# Mutations in a minibinder against a bacterial SRPBCC family protein

Target, a bacterial SRPBCC family protein: MSRTVTLAIELEAAEDAIFDLLRDPRNIPRWAPNFADAVDPEPGASKYLAVKAGQAFALRVVVEPKVRSVDYLREIAPGREGGAFLRVLPRPGGGSVVVMTIPTPPGGDPESARRVLRDELDRLATL

Starting binder: FFPMPLNKEQKKANRRFIRKHIRRTLKALRKNRKDKTMSKKAKRAERRHLERVLRLLRRALALSQ

Backbone model:
């Protein structure tokens, strides 16, 4: 059984516009409210602090501008990181394609993860 | 992104994380109050940021049962 889900969406927005939005994790609540209510720079650190309901966690953002990739990483087990992996690609004829991969949580339902991912990408498309 | 339910051990770790960061934020606020090297504008911006972080963490702690 696959432990990841990957979806893509086509957007009219230019590659750099969507990449600039994604590389700033403070925008995450605008398109992925199920992940975080707020994301703010962690005081005195290079990571971000994300809060969702009664949970808080450090979020590390890895940005590769040359290929327009953005990784949102959090600790999923002691000494191990995981998260969401995004890539912005050119769309022939104009606009962009956004590809996103997320893991299915342990004991989680892949179909539920796919529905959340679809909702997030749909929200991203309407910003 | 996918929300993660927490087991008992993970809930304890979450509360420790929140309390640790509350302490760090309060320390940063004291440091900001005493800082003589930053402009008034820069100090106000940092204070507002730290106060927002503190509110978020306190709300998370209250909900962390």
């Amino acid at each position: 059984m696959s432990r990841t889900v990957t979806l893509a969406i086509e957007l009219e927005a230019a590659e750099d516009a969507i990449f600039d939005l994604l590389r700033d994790p403070r925008n995450i609540p605008r398109w992925a409210p199920n992940f975080a209510d707020a994301v703010d720079p962690e005081p005195g650190a290079s990571k971000y602090l994300a809060v969702k309901a009664g949970q808080a966690f450090a979020l590390r953002v890895v940005v590769e501008p040359k290929v327009r990739s953005v990784d949102y990483l959090r600790e999923i087990a002691p000494g191990r990181e995981g998260g969401a992996f995004l890539r912005v690609l050119p769309r022939p004829g104009g606009g962009s394609v956004v590809v996103m991969t997320i893991p299915t949580p342990p004991g989680g339902d892949p179909e539920s993860a796919r529905r959340v991912l679809r909702d997030e990408l749909d929200r991203l498309a309407t910003l | 992104f996918f929300p993660m339910p927490l087991n008992k051990e993970q809930k304890k770790a979450n509360r420790r994380f929140i309390r640790k960061h509350i302490r760090r934020t309060l320390k940063a606020l004291r440091k900001n109050r005493k800082d003589k090297t930053m402009s008034k504008k820069a100090k106000r911006a940092e204070r507002r940021h730290l106060e927002r972080v503190l509110r978020l963490l306190r709300r998370a702690l209250a909900l962390s049962q």

All structures and outcomes described here were predicted by a model, and none was measured in an experiment.

1. The first mutant had isoleucine in place of Phe1 and leucine in place of Met4, both in the binder's N-terminal loop. Phe1 had packed against target Trp31, Ala32, Phe35, Tyr72, Ala84 and Met100, and the backbones of Phe1 and Met4 had hydrogen-bonded to target Glu120 and Gln55, respectively. Predicted binding was about the same, and the starting design remained the parent sequence. Ile1 only grazed the target, Leu4 lay against target Pro106, and both bonds were gone. The contacts did not explain why these losses cost so little.

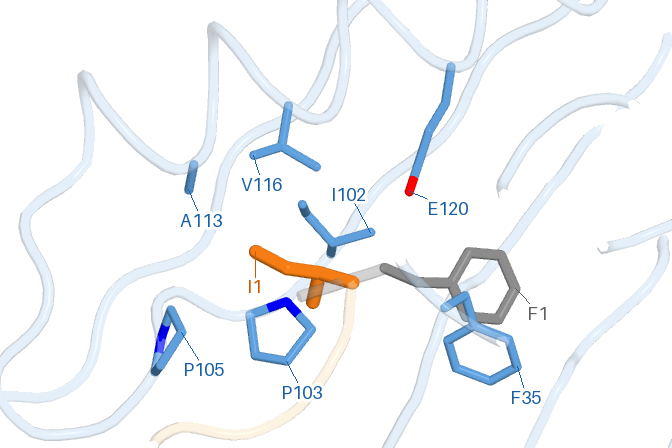
Isoleucine (orange) in place of Phe1 (gray), with target residues in blue, including Phe35, Ile102, Val116 and Glu120. Throughout, dashed lines are the polar contacts of just the one model drawn; the discussion ignores those that don't recur across predictions.

2. Helix 2 received lysine in place of Leu57, which had packed against target Leu49, and threonine in place of Ser64, which had brushed target Gly54. This was a far poorer predicted binder and was dropped. It could not be placed on the target with confidence. A charge at a hydrophobic contact may have been costly, although the threonine could also have contributed.

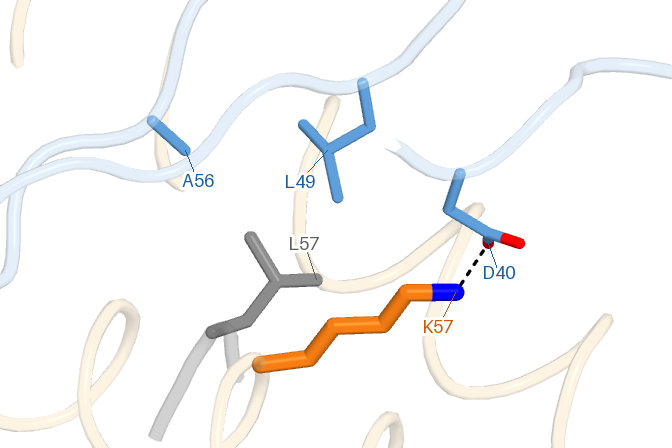
Lysine in place of Leu57, with target Asp40, Leu49 and Ala56.

3. This mutant carried arginine in place of Phe2 and lysine in place of Arg59. Phe2, in the loop, had rested on target Pro105, Ala113 and Val116, while Arg59, in helix 2, had no lasting contact. Computed binding hardly moved, so the parent sequence stood. Arg2 packed against target Asn34 and Val116, and Lys59 found no steady partner. Arginine's aliphatic stem may have replaced some of the ring's packing.

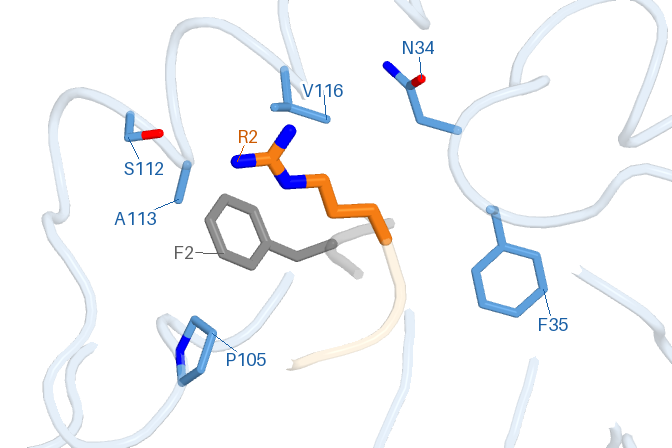
Arginine in place of Phe2, with target Asn34, Pro105, Ala113 and Val116.

4. Tryptophan in place of Leu56 was paired with phenylalanine in place of Ser64. On helix 2, the leucine had contacted target Ala38 and the serine had skimmed target Gly54. The pair was computed to be strongly unfavorable and was discarded. No reliable pose emerged, possibly because one or both rings were too bulky to fit against the target.

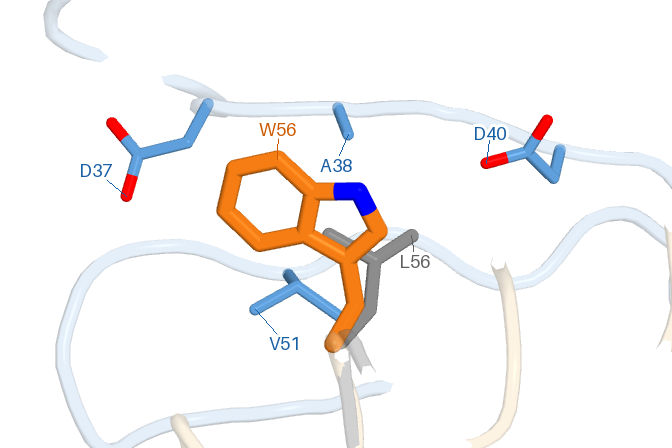
Tryptophan in place of Leu56, overlaid on the parent's pose, with target Asp37, Ala38, Asp40 and Val51.

5. The mutations were valine in place of Thr25, in helix 1, and methionine in place of Leu57. The threonine had lightly touched target Pro43, and the leucine had met target Leu49. The pair was neutral for predicted binding and was not kept. Val25 still only grazed target Pro43, while Met57 packed against target Ala56, suggesting that binder position 57 could accommodate another flexible hydrophobic side chain.

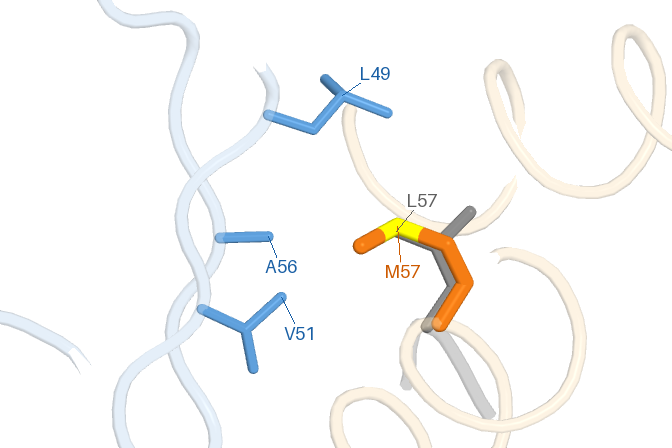
Methionine in place of Leu57, with target Leu49, Val51 and Ala56.

6. Helix 1 took phenylalanine in place of Asn14, whose amide had hydrogen-bonded to the backbone of target Gly54 and Ala56. The mutant was a much poorer predicted binder and was set aside. Its position on the target was uncertain. A phenyl ring cannot make those bonds and needs more room, and either fact could account for the result.

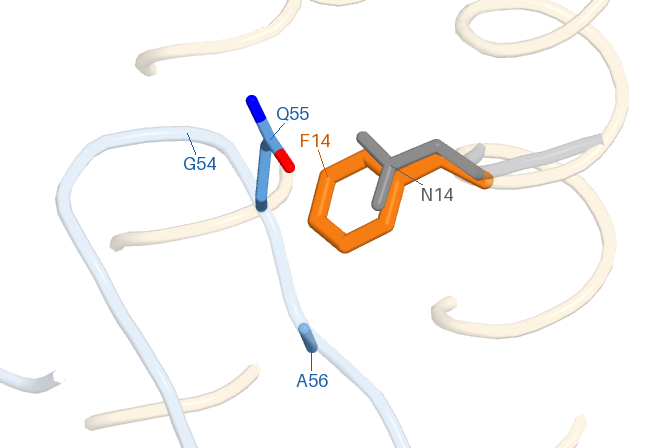
Phenylalanine in place of Asn14, overlaid on the parent's pose, with target Gly54, Gln55 and Ala56.

7. Next came histidine in place of Arg24 and threonine in place of Ser64. Arg24, in helix 1, had formed a salt bridge with target Glu42, and Ser64 had just reached target Gly54. Computed to be highly unfavorable, the mutations were not retained. His24 merely brushed target Pro43, Thr64 packed against target Gly54, and binder His21 lost its hydrogen bond to target Glu42. Losing both polar links to that glutamate may have mattered, but Thr64, shared with mutant 2, was also a suspect.

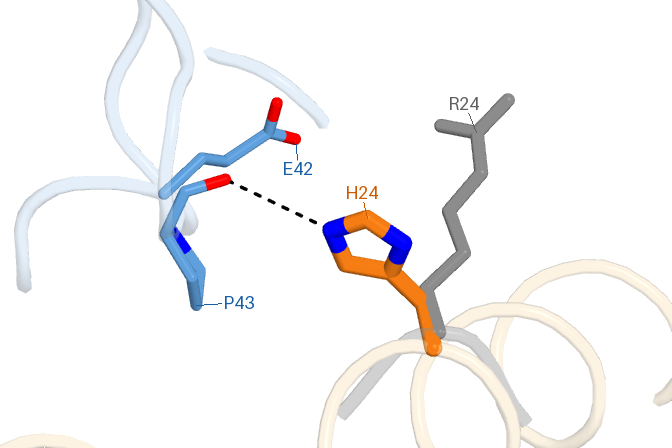
Histidine in place of Arg24, with target Glu42 and Pro43.

8. The loop received valine in place of Pro3 and glutamine in place of Met4. Pro3 had grazed target Asn34, and the Met4 backbone had bonded to target Gln55. This mutant was a better predicted binder and became the parent sequence. Val3 made a backbone-to-backbone hydrogen bond with target Asn34 and packed against target Phe35, Lys52, Gln55 and Phe57. Gln4 kept the bond to target Gln55 and added packing against target Pro105. Valine has the backbone NH that proline lacks, which may have allowed the new bond, though neither mutation was tested alone.

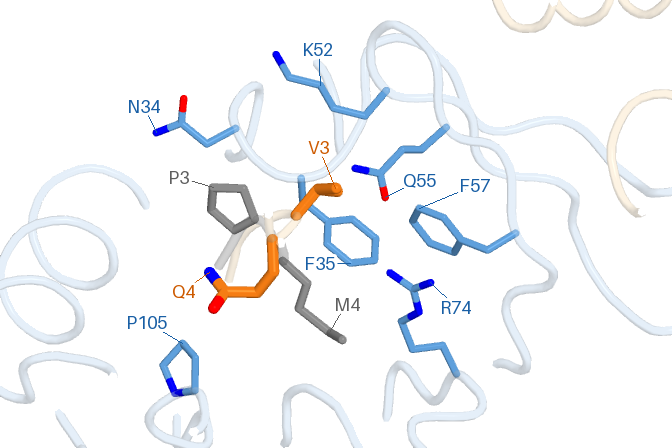
Valine in place of Pro3 and glutamine in place of Met4, with target Asn34, Phe35, Lys52, Gln55, Phe57 and Pro105.

9. Methionine in place of Phe1 was combined with glutamine in place of His21, in helix 1. In this parent, Phe1 had sat among target Ile28, Phe35, Tyr72, Ala84, Met100 and Ile102, and His21 had packed against and hydrogen-bonded to target Glu42. The pair was computed to be favorable and was carried forward. Met1 occupied the same pocket, trading target Ile102 for Trp31 and keeping the backbone bond to target Glu120. Gln21 held target Glu42 and also reached target Leu49, while binder Arg24 gained a bond to the backbone of target Gly44. More flexible side chains may have fitted better at either site.

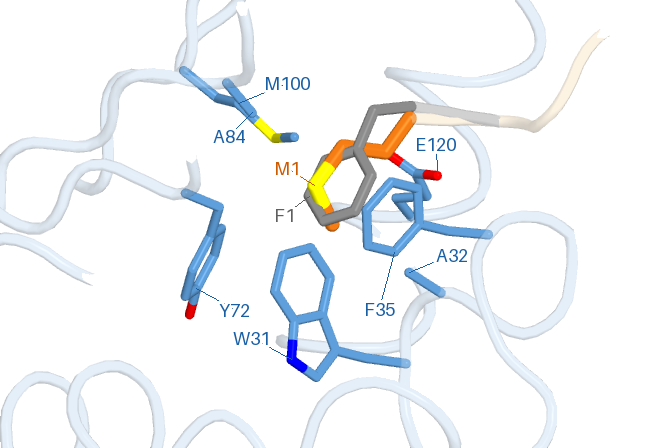
Methionine in place of Phe1, with target Trp31, Phe35, Tyr72, Met100 and Glu120.

10. This mutant had valine in place of Phe17 and alanine in place of Val53. Phe17, in helix 1, had covered target Leu49, Ala56, Phe57 and Ala58, and Val53, in helix 2, had leaned on target Asp40. A far poorer predicted binder resulted, and the parent sequence stayed. Val17 scarcely reached target Ala56, and Ala53 had no steady contact. Among other changes, binder Leu56 left target Ala38. The smaller side chains probably left the helices underpacked against the target's strands.

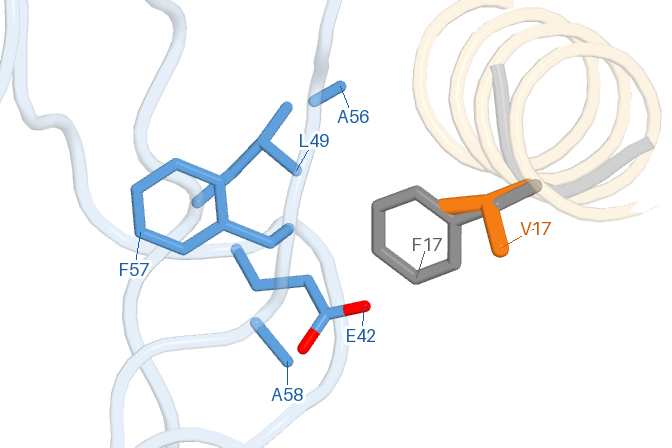
Valine in place of Phe17, with target Leu49, Ala56, Phe57 and Ala58.

11. Asparagine in place of Arg24 accompanied leucine in place of Val53. The arginine had engaged target Glu42 and Gly44, and the valine target Asp40. Predicted binding was essentially unchanged, and neither mutation was adopted. Asn24 only skimmed target Pro43, whereas Leu53 packed against target Pro43 and Leu49. Either the salt bridge was dispensable or the larger leucine made up for it.

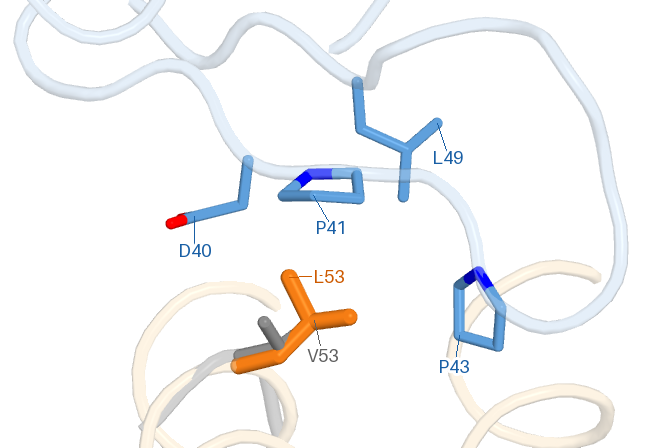
Leucine in place of Val53, with target Asp40, Pro41, Pro43 and Leu49.

12. The mutations were threonine in place of Phe2, which had contacted target Asn34, Ala113 and Val116, and arginine in place of Lys27, a helix 1 residue without a steady partner. They were computed to be neutral and were not kept. Thr2 retained only target Val116, Arg27 stayed free, and binder Arg24 lost its bond to target Gly44. As in mutant 3, binder position 2 seemed not to require a ring.

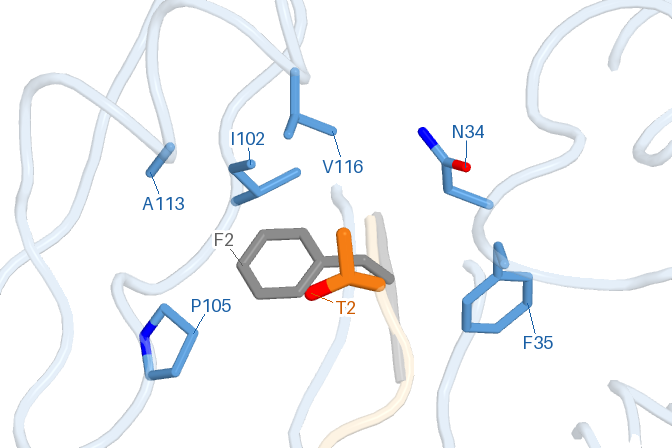
Threonine in place of Phe2, with target Asn34, Pro105, Ala113 and Val116.

13. Helix 2 took asparagine in place of Arg52, which had formed a salt bridge with target Asp40. The mutant was a comparable predicted binder, so the parent sequence stood. Asn52 made only glancing contact with the aspartate. The bridge apparently added little, perhaps because water competes well for charged groups at a surface.

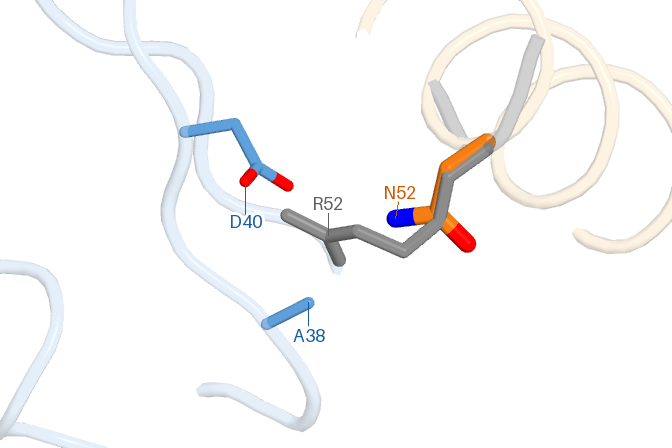
Asparagine in place of Arg52, with target Ala38 and Asp40.

14. Histidine in place of Leu57 was tried with glutamate in place of Ser64. The leucine had rested on target Leu49, and the serine had brushed target Gly54. This combination was computed to be very unfavorable and was dropped. No dependable complex was modelled. As in mutant 2, a polar residue may have been ill suited to the hydrophobic contact, but a mutation at binder position 64 again clouded the cause.

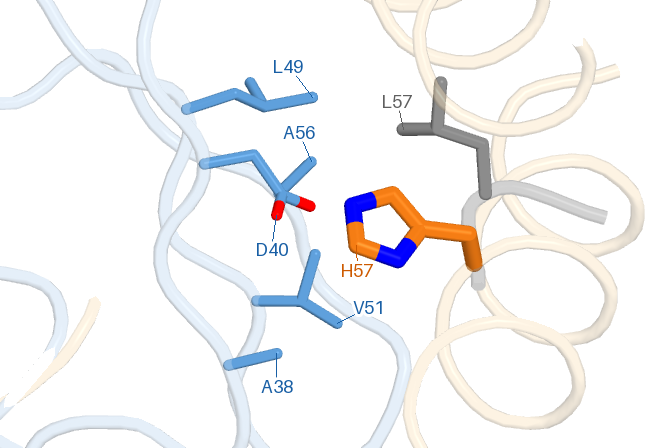
Histidine in place of Leu57, with target Asp40, Leu49, Val51 and Ala56.

15. Helix 2 received tyrosine in place of His49, which in this parent had packed against target Asp40. The result was a better predicted binder, and it became the parent sequence. Tyr49 lay against target Pro41 and hydrogen-bonded to its backbone, and binder Val53 gained packing against target Pro43. Tyrosine probably suited the site because its ring can pack on proline while its hydroxyl reaches the backbone.

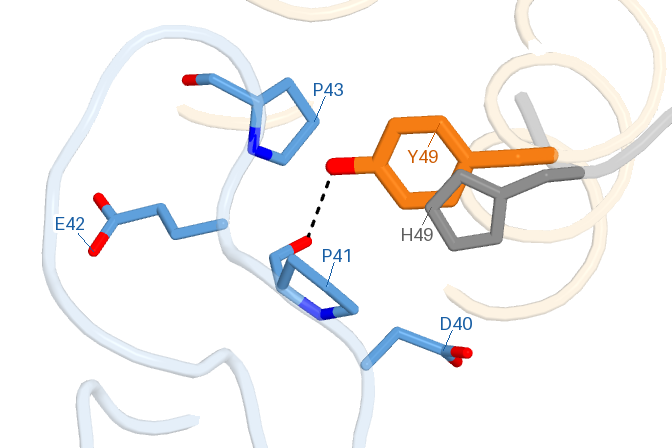
Tyrosine in place of His49, with target Asp40, Pro41, Glu42 and Pro43.

16. The sole mutation was methionine in place of Phe17, whose ring had spanned target Leu49, Ala56, Phe57 and Ala58. It was computed to be strongly unfavorable and was discarded. Met17 kept only target Phe57 and Ala58. Binder Ile18 left target Ala56, and binder Phe2 and Val3 lost their contacts with target Asn34, although Val3 gained target Phe35. Hydrophobicity alone seemed insufficient here without the ring's broad, rigid face.

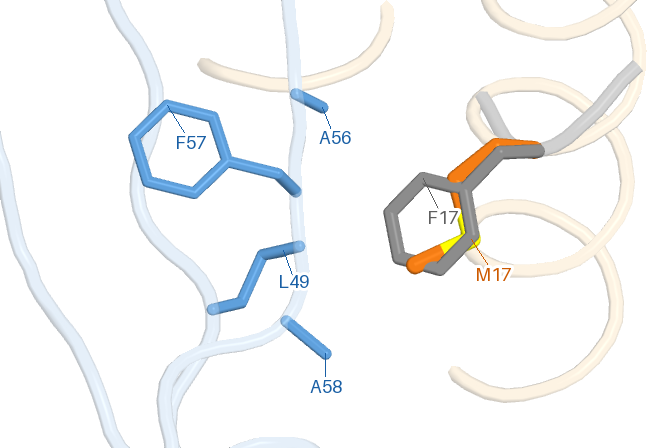
Methionine in place of Phe17, with target Leu49, Ala56, Phe57 and Ala58.

17. This mutant carried glutamate in place of Gln21 and proline in place of Leu63. Gln21 had bonded to target Glu42 and touched target Leu49, while Leu63, late in helix 2, had packed against target Ala53. It was a much poorer predicted binder and was not retained. Neither new residue held a steady contact. Binder Asn14 and Val3 lost their bonds to target Gly54 and Asn34, respectively, though binder Tyr49 gained contacts with target Glu42. Repulsion between the glutamates, distortion of the helix by proline, or both may have been responsible.

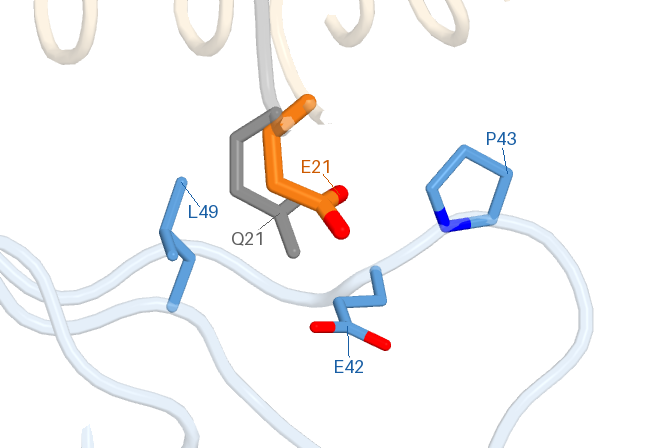
Glutamate in place of Gln21, with target Glu42, Pro43 and Leu49.

18. Helix 1 took leucine in place of Asn14 and methionine in place of Phe17. Asn14 had bonded to the backbone of target Gly54 and Ala56 and packed against target Gln55, and Phe17 had covered the adjoining hydrophobic patch. The pair was computed to be highly unfavorable and was set aside. The model found no convincing pose. This agreed with mutants 6 and 16, as both the amide and the ring were now missing.

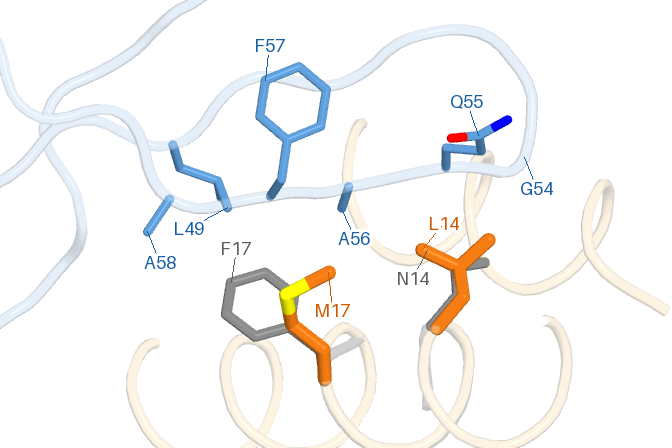
Leucine in place of Asn14 and methionine in place of Phe17, overlaid on the parent's pose, with target Leu49 and Gly54 through Ala58.

19. Methionine in place of Phe17 was paired with serine in place of Ala60. Phe17 had lain across target Leu49 and Ala56 through Ala58, and Ala60, in helix 2, against target Gly54. The mutant was a far poorer predicted binder, leaving the parent sequence unchanged. Its placement was unreliable. Given mutant 16, losing the ring was probably enough, and the serine's effect remained unknown.

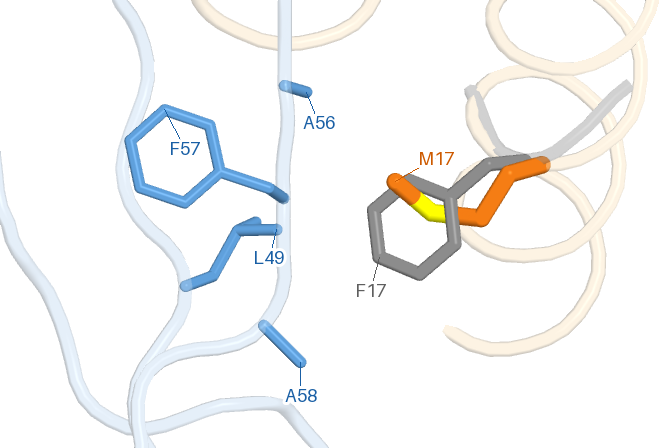
Methionine in place of Phe17, overlaid on the parent's pose, with target Leu49, Ala56, Phe57 and Ala58.

The best design overall was mutant 15, which differed from the start by Met1, Val3, Gln4, Gln21 and Tyr49. It was a far better predicted binder than the starting design, with a confidently modelled interface.

Final binder: MFVQPLNKEQKKANRRFIRKQIRRTLKALRKNRKDKTMSKKAKRAERRYLERVLRLLRRALALSQ

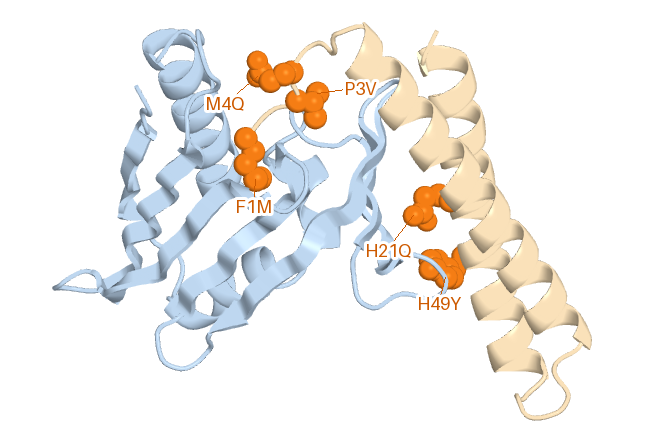
The whole final complex, with the target in pale blue, the binder in pale orange and the side chains that differ from the start as orange spheres.

Against this target, the predictions favored a binder whose helix 1 offered an aromatic ring at position 17, over target Leu49 and Ala56 through Ala58, and a small amide at position 14, bonded to the backbone of target Gly54 and Ala56. They also favored tyrosine at binder position 49, against target Pro41. Two further preferences were seen only as pairs. One was Val3 with Gln4, whose backbones bonded to target Asn34 and Gln55. The other was a flexible Met1 in the hydrophobic pocket with a neutral Gln21 beside target Glu42. Binder positions 2 and 52 tolerated the substitutions tried.

The predictions most clearly disfavored removing the ring at binder position 17 or putting a hydrophobic residue at 14. On the weaker evidence of paired mutations, they also argued against an acid at binder position 21, histidine at 24, alanine at 53, a bulky ring at 56, a polar or charged residue at 57, proline at 63 and side chains larger than serine at 64.